# Reshaping a minibinder against prefoldin subunit beta

The target was prefoldin subunit beta: MQSENQVTSMNANNDIAEALKAVAQELQATLAQMQNVTTQLSELTITIDALSSQHPSKPVYRAIGSLLLEVEDRESLKGDLGLTMNSFQEHMDRLSSKEKELREKYDALVRAYESQ

The starting minibinder was: SNNINLSEKQKKKIKKILKFLKKIKKKMIESGIENPAEAMFELLENDDEDDDDIDDIYNVMFQVNDLDDIEKLIKELEKILN

Backbone model:
Amino acid sequence: MQSENQVTSMNANNDIAEALKAVAQELQATLAQMQNVTTQLSELTITIDALSSQHPSKPVYRAIGSLLLEVEDRESLKGDLGLTMNSFQEHMDRLSSKEKELREKYDALVRAYESQ
Amino acid sequence: SNNINLSEKQKKKIKKILKFLKKIKKKMIESGIENPAEAMFELLENDDEDDDDIDDIYNVMFQVNDLDDIEKLIKELEKILN
């Protein structure tokens, strides 16, 4: 009597549940990336502040793996760090937009699942 | 000269960084990406490589802003390994 309707409804619910899982996984990955970028922005800010306050006659070093190499032009380094910070902020803005879209998609899927 | 005495552990770290910089260079050229940070983010999203040295990668990426910087750093590291 409703056997075909029950199977069709179960398949539609299963499809929505699979979509919810996929969106949730992508949202979790996006949030993890946002946290990483936030940490790096904080480190960049601290580094720029430290570089700006360092005594001009004291050497400044840059890290490459386990090596410390003396910086010949600290004003160039400061400029480079500022550009890097802008790049990371731009990526953060893209991640924030993606997070918003994923949350809206997730909410829509929840509403669809609940209306089954 | 380039007579820095490196431990085998230090050489391994620098070789990993060098490998990553070469991936960045390739990505920038092939995709027309002018910003090394953008190329890095695309590689990190799609790459399942070991991330034990991720902080080392970020520190190096803080030092480069264009392809010329990438190429100069690659040359510098190759010189240090020799």
């Amino acid at each position: 009597m409703q056997s075909e309707n029950q199977v069709t409804s179960m398949n539609a619910n299963n499809d929505i549940a699979e979509a919810l899982k996929a969106v949730a996984q992508e949202l979790q990955a996006t949030l993890a990336q946002m946290q990483n970028v936030t940490t790096q922005l904080s480190e960049l800010t601290i580094t720029i502040d430290a570089l700006s306050s360092q005594h001009p006659s004291k050497p400044v070093y840059r890290a490459i793996g386990s090596l410390l190499l003396e910086v010949e032009d600290r004003e160039s380094l400061k400029g480079d760090l500022g550009l890097t910070m802008n790049s990371f902020q731009e990526h953060m803005d893209r991640l924030s937009s993606k997070e918003k879209e994923l949350r809206e998609k997730y909410d829509a899927l929840v509403r669809a699942y609940e209306s089954q | 000269s380039n007579n820095i005495n490196l431990s085998e552990k230090q050489k391994k770290k620098i070789k990993k960084i060098l490998k990553f910089l070469k991936k960045i260079k390739k990505k920038m050229i092939e995709s027309g990406i002018e910003n090394p940070a953008e190329a890095m983010f695309e590689l990190l999203e799609n790459d399942d490589e070991d991330d034990d040295d991720i902080d080392d990668i970020y520190n190096v990426m803080f030092q480069v802003n264009d392809l010329d910087d990438i190429e100069k750093l690659i040359k510098e590291l190759e010189k240090i390994l020799n």

Every structure and outcome here was computed, and none was measured in an experiment.

## 1. Binder Met40, Tyr58 and Glu76

With methionine 40 to tryptophan, tyrosine 58 to leucine and glutamate 76 to tyrosine, the binder was predicted to bind far more loosely than the starting design. Met40 and Tyr58, on its second and third helices, had packed against the target's Phe88, with Tyr58 also hydrogen-bonding to Asn36 and leaning on Gln40. Glu76, on the fourth helix, had formed a salt bridge with the target's Arg62. The mutant found no reliable placement, and no single swap could be blamed.

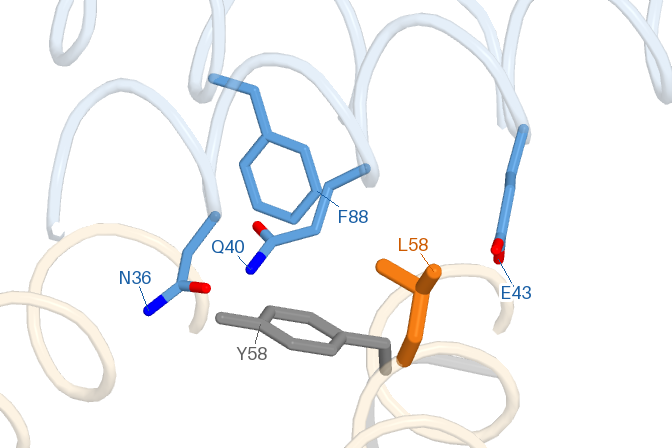
Tyrosine 58 to leucine beside Asn36, Gln40 and Phe88, with the old side chain gray, the new one orange and target residues blue. Dashes in these pictures mark polar contacts in a single prediction; the text counts only contacts that most of the models share.

## 2. Binder Met61

Computed for methionine 61 to leucine: much weaker binding. This third-helix residue had only grazed the target's Thr84, yet the mutant could not be docked convincingly. So slight a contact did not explain the loss.

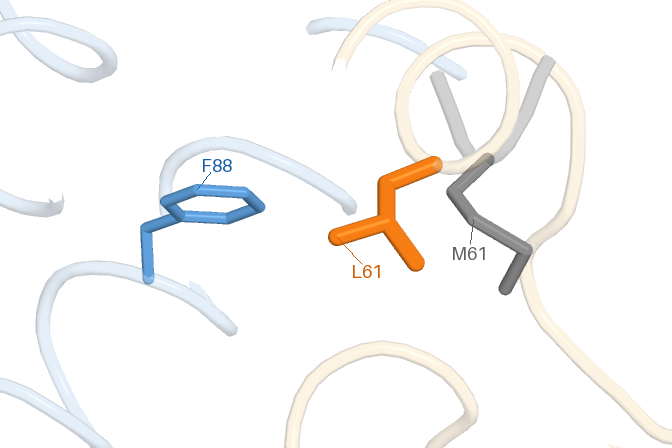
Methionine 61 to leucine near the target's Phe88.

## 3. Binder Phe41

The phenylalanine 41 to valine mutant fell far below the current lead, still the starting design, in predicted binding. From the second helix, Phe41 had rested against the target's Val37, Phe88 and His91. No dependable complex emerged with valine, which was probably too short to cover that patch.

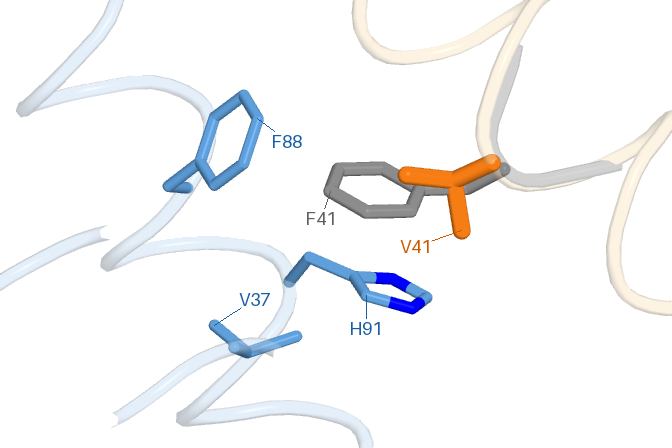
Phenylalanine 41 to valine, laid onto the earlier pose, with the target's Val37, Phe88 and His91.

## 4. Binder Leu73

Once leucine 73 to phenylalanine was introduced, the binder was expected to bind more loosely. Leucine, on the fourth helix, had just brushed Arg62 and Ile64 on a target strand, and the ring packed against both. Elsewhere, however, the binder's Tyr58 lost its packing on the target's Asn36. The added bulk may have nudged the binder into a poorer overall fit.

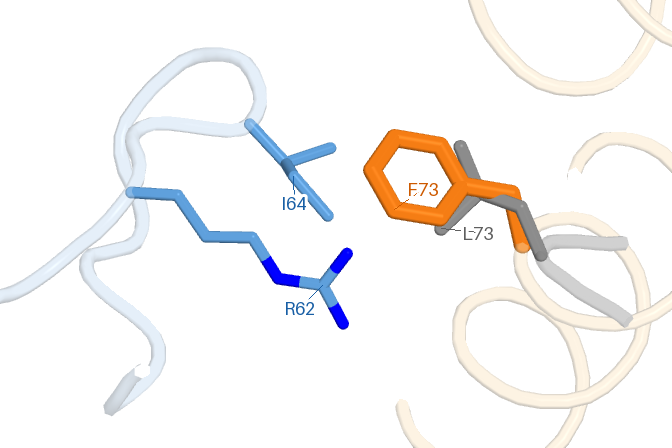
Leucine 73 to phenylalanine against the target's Arg62 and Ile64.

## 5. Binder Asn65

For asparagine 65 to arginine, the computation gave much weaker binding. This loop residue had hydrogen-bonded to the target's Asp80 and packed against Asp80 and Leu83. Arginine could in principle pair with aspartate, but the mutant had no trustworthy pose. Perhaps the long, charged side chain did not fit where a compact amide had.

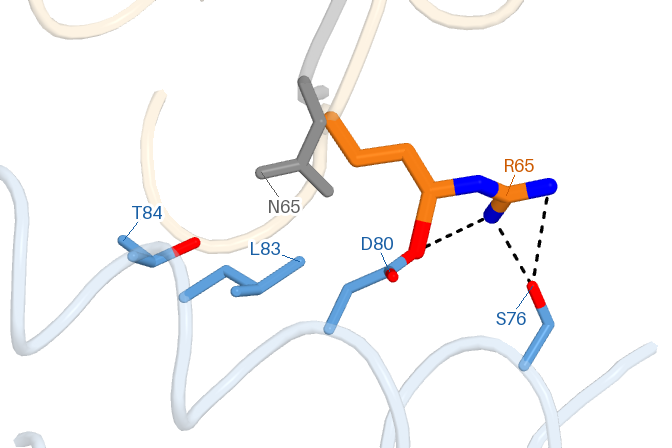
Asparagine 65 to arginine near the target's Asp80, Leu83 and Thr84.

## 6. Binder Tyr58, Phe62 and Leu73

A mutant combining tyrosine 58 to phenylalanine, phenylalanine 62 to leucine and leucine 73 to phenylalanine badly underperformed the current lead in predicted binding. It lacked the Tyr58 hydroxyl, the likely partner of the target's Asn36, and the third-helix ring that had lain against the target's Gln40, Leu44, Leu81, Thr84 and Phe88. Its placement was uncertain. Phe73 had already been unfavorable alone, and the other swaps' shares could not be separated.

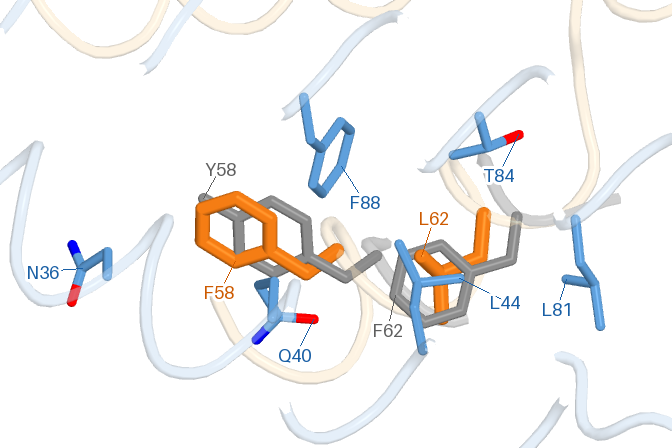
Phenylalanine 62 to leucine and tyrosine 58 to phenylalanine among the target's Asn36, Gln40, Leu44, Leu81 and Phe88.

## 7. Binder Ile80

With isoleucine 80 to valine in place, the binder was predicted to hold the target more loosely. Ile80, near the end of the fourth helix, had packed on the target's Leu67. The mutant's position was poorly defined, but losing a carbon plausibly left this hydrophobic contact underfilled.

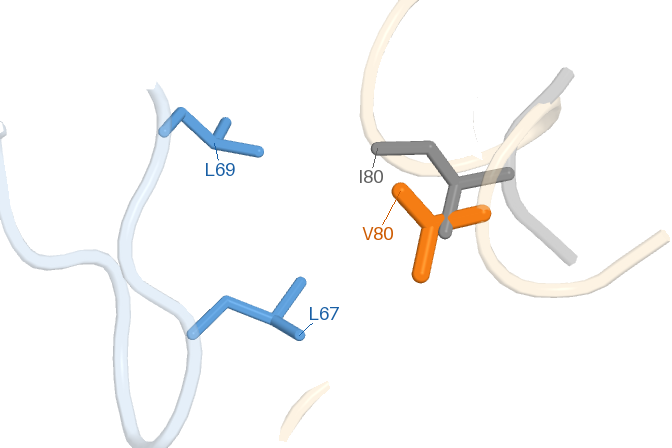
Isoleucine 80 to valine beside the target's Leu67 and Leu69.

## 8. Binder Phe41

Computed for phenylalanine 41 to isoleucine: a steep drop in binding. Isoleucine is larger than valine, yet it too gave no credible complex. Its branched side chain presumably could not replace a flat ring against the target's Val37, Phe88 and His91.

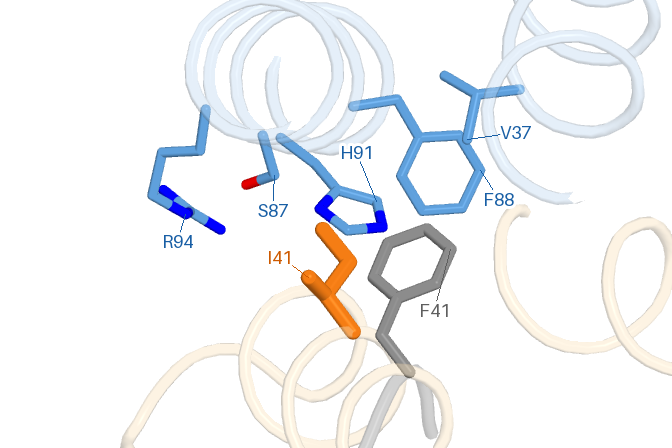
Phenylalanine 41 to isoleucine near the target's Val37, Phe88 and His91.

## 9. Binder Gln63

The glutamine 63 to lysine mutant trailed the current lead in modelled binding. Gln63, on the third helix, had packed against the target's Arg62 and hydrogen-bonded both to it and to the backbone of Ala63. The mutant could not be placed reliably, and repulsion between lysine and that arginine was a likely cause.

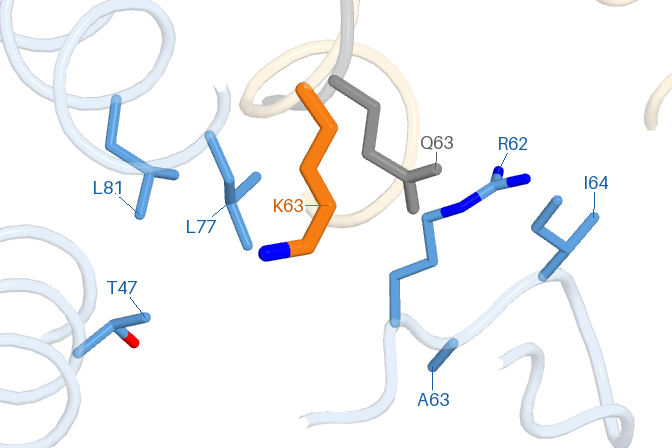
Glutamine 63 to lysine, laid onto the earlier pose, near the target's Arg62, Ala63 and Ile64.

## 10. Binder Asp56

Once aspartate 56 to glutamate was made, the binder was expected to bind less tightly. The swap kept the charge and lengthened a third-helix side chain that had scarcely reached the target's Gly65. No firm pose resulted, and the contacts offered no explanation.

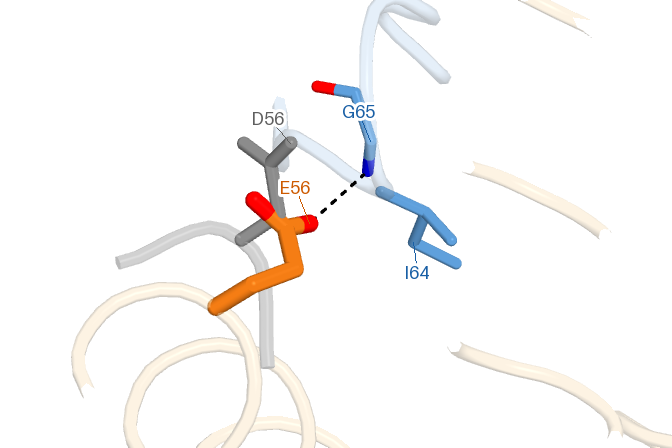
Aspartate 56 to glutamate near the target's Ile64 and Gly65.

## 11. Binder Phe41

The prediction for phenylalanine 41 to leucine was far weaker binding, again without a convincing complex. Leucine lacks the beta branch of valine and isoleucine, so that feature alone could not account for the losses here. The target's Val37, Phe88 and His91 seemed to need the ring's breadth or aromatic character.

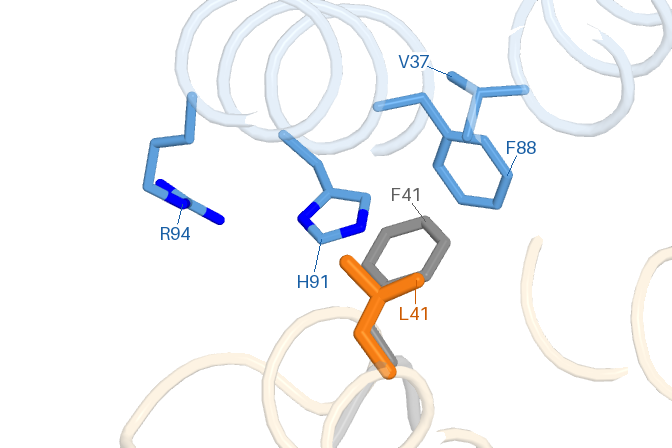
Phenylalanine 41 to leucine, laid onto the earlier pose, with the target's Val37, Phe88 and His91.

## 12. Binder Phe62

The phenylalanine 62 to tyrosine mutant outperformed the current lead in predicted binding and replaced it. The ring still packed on the target's Leu44, Leu81 and Phe88, while packing on Gln40 gave way to a hydrogen bond, and a backbone hydrogen bond formed with Thr84. The binder's Asn65 lost its packing on the target's Asp80. The hydroxyl probably suited the polar rim of this largely hydrophobic site.

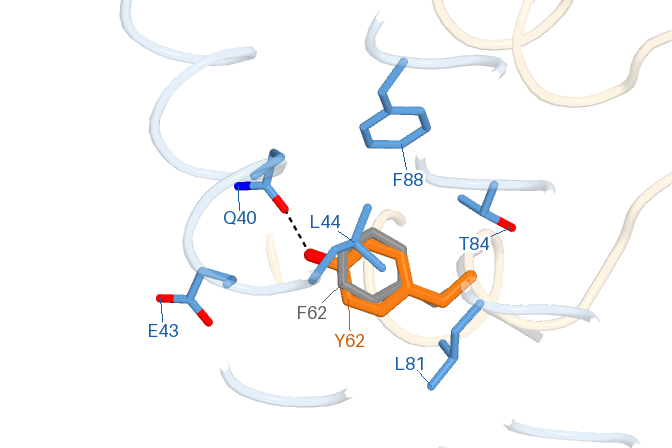
Phenylalanine 62 to tyrosine among the target's Gln40, Leu44, Leu81, Thr84 and Phe88.

## 13. Binder Gln10, Asn35 and Phe41

With glutamine 10 to methionine, asparagine 35 to glutamine and phenylalanine 41 to methionine added, the binder was predicted to bind far more loosely. Gln10, on the first helix, had only skimmed the target's Ser66 and Leu67, while Asn35, in a loop, had hydrogen-bonded to Ser87. The mutant had no well-defined pose. Losing the Phe41 ring was the obvious suspect, though this combination could not prove it.

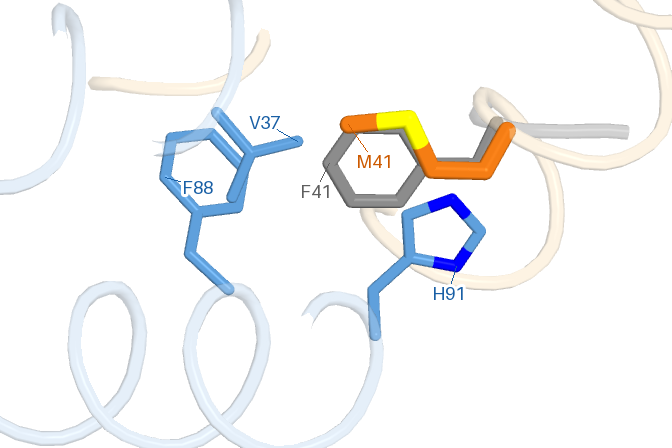
Phenylalanine 41 to methionine beside the target's Val37, Phe88 and His91.

## 14. Binder Asn35, Phe41 and Tyr62

Computed for asparagine 35 to methionine, phenylalanine 41 to isoleucine and tyrosine 62 to histidine: much weaker binding. Methionine removed the amide that had bonded to the target's Ser87, and histidine shrank the ring that had reached Gln40, Leu44 and Leu81. No reliable complex formed. Since Ile41 alone had been very damaging, little could be learned about the other swaps.

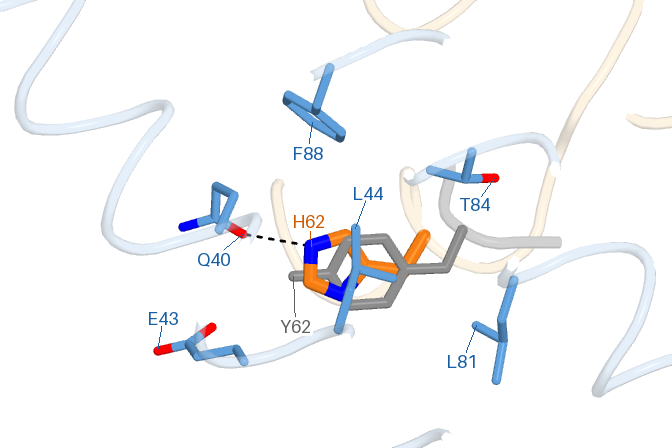
Tyrosine 62 to histidine among the target's Gln40, Leu44, Leu81 and Phe88.

## 15. Binder Leu77

The leucine 77 to phenylalanine mutant fell short of the current lead in predicted binding. Both side chains packed on the target's Ile64 from the fourth helix, but distant contacts shifted. The binder's Lys13 left the target's Gly65, its Tyr58 left Phe88, and its Asn35 moved from the side chain of Ser87 to the backbone. New packing of binder Ala37 on Ser87 and Glu38 on His91 did not compensate. As at position 73, a ring seemed to disturb the binder's seating.

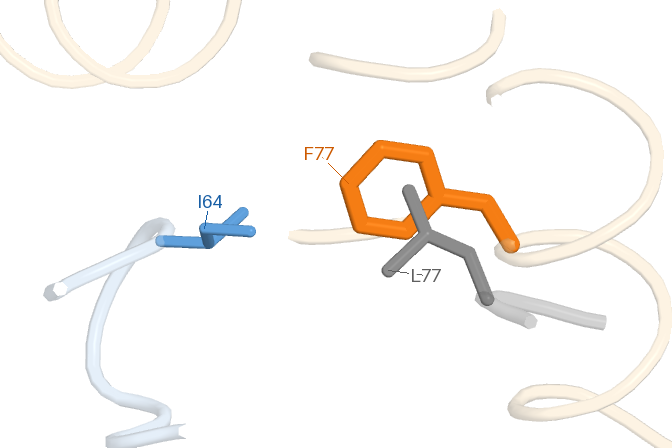
Leucine 77 to phenylalanine against the target's Ile64.

## 16. Binder Gln63

Once glutamine 63 to glutamate was introduced, the binder was predicted to bind more tightly, and this mutant became the current lead. Glutamate kept the packing against the target's Arg62 and turned a hydrogen bond into a salt bridge. Together with the lysine result, this suggested that charge mattered here: negative was favored over neutral, and neutral over positive.

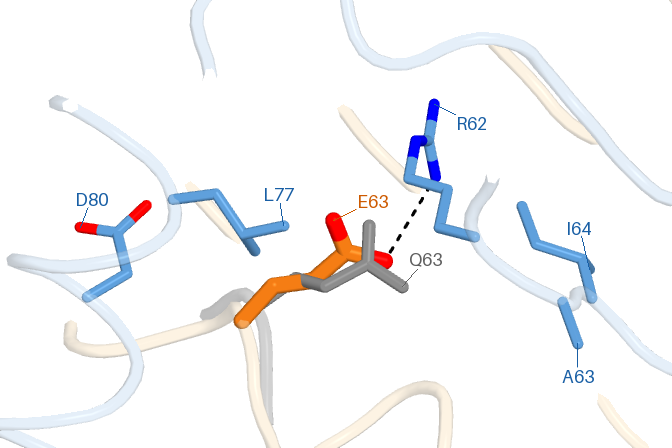
Glutamine 63 to glutamate near the target's Arg62, Ala63 and Ile64.

## 17. Binder Ala37, Tyr62 and Asn65

For alanine 37 to histidine, tyrosine 62 to alanine and asparagine 65 to glutamine, the computation gave tighter binding, and all three were carried forward. On the second helix, Ala37 had packed only on the target's Phe88, whereas histidine also lay against Thr84 and Ser87 and hydrogen-bonded to Ser87. Ala62 gave up the ring's packing and its bond to Gln40, keeping just the backbone hydrogen bond to Thr84. Gln65 retained the contacts with Leu83 and Thr84, but bonded to the backbone of Asp80 instead of its side chain.

The ring at 62 was therefore dispensable in this setting. His37 may have made up for it, though neither that swap nor Ala62 was tested alone.

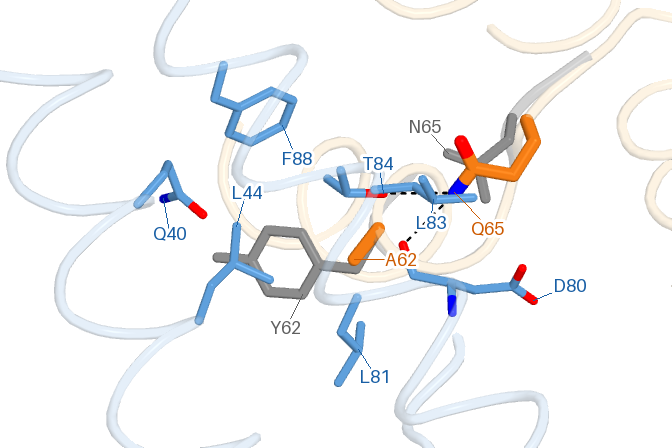
Tyrosine 62 to alanine and asparagine 65 to glutamine near the target's Gln40, Asp80, Leu83, Thr84 and Phe88.

## 18. Binder Gln65

The glutamine 65 to asparagine mutant roughly matched the current lead in predicted binding and was not kept. Asparagine held on to the target's Asp80 backbone and Leu83 but lost the hydrogen bond to Thr84, while the binder's Ile80 gained packing on the target's Leu69. Either amide served, so the preceding gain probably came from His37, Ala62 or the pair.

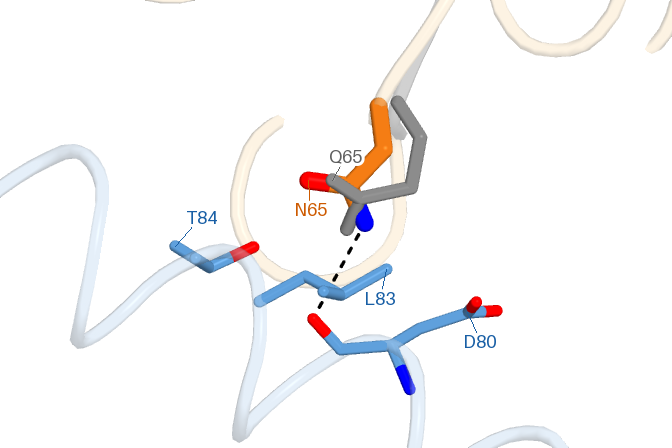
Glutamine 65 to asparagine beside the target's Asp80, Leu83 and Thr84.

## What the predictions favored

The best design was mutant 17, carrying His37, Ala62, Glu63 and Gln65. Its interface was modelled with confidence, and its predicted binding was far better than the starting design's.

Its sequence was: SNNINLSEKQKKKIKKILKFLKKIKKKMIESGIENPHEAMFELLENDDEDDDDIDDIYNVMAEVQDLDDIEKLIKELEKILN

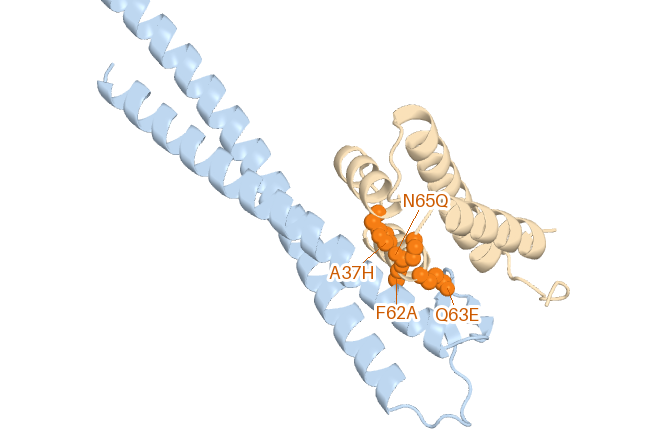
The final complex, with the target pale blue, the binder pale orange and side chains that differ from the start as orange spheres.

Against the target's helices, the predictions favored keeping phenylalanine at binder position 41, where every aliphatic replacement tried alone was very costly. Binder Met40, Tyr58 and His37 joined it around the target's Phe88, with His37 and Asn35 hydrogen-bonding to Ser87. Position 62 did better with tyrosine than phenylalanine, yet accepted alanine alongside His37. Position 65 suited a neutral amide, but not arginine.

On the target's strands, the predictions favored negative charge facing Arg62, supplied by binder Glu63 and Glu76, and disfavored lysine at 63. The target's Ile64 was covered by binder Ile17, Val60 and Leu77, and its Leu67 by Leu6 and Ile80. Aliphatic side chains of the existing size looked best here, since phenylalanine at 73 or 77 and valine at 80 all weakened predicted binding. The predictions also favored leaving binder Asp56 and Met61 alone, as even conservative swaps there were costly despite their slight contact with the target.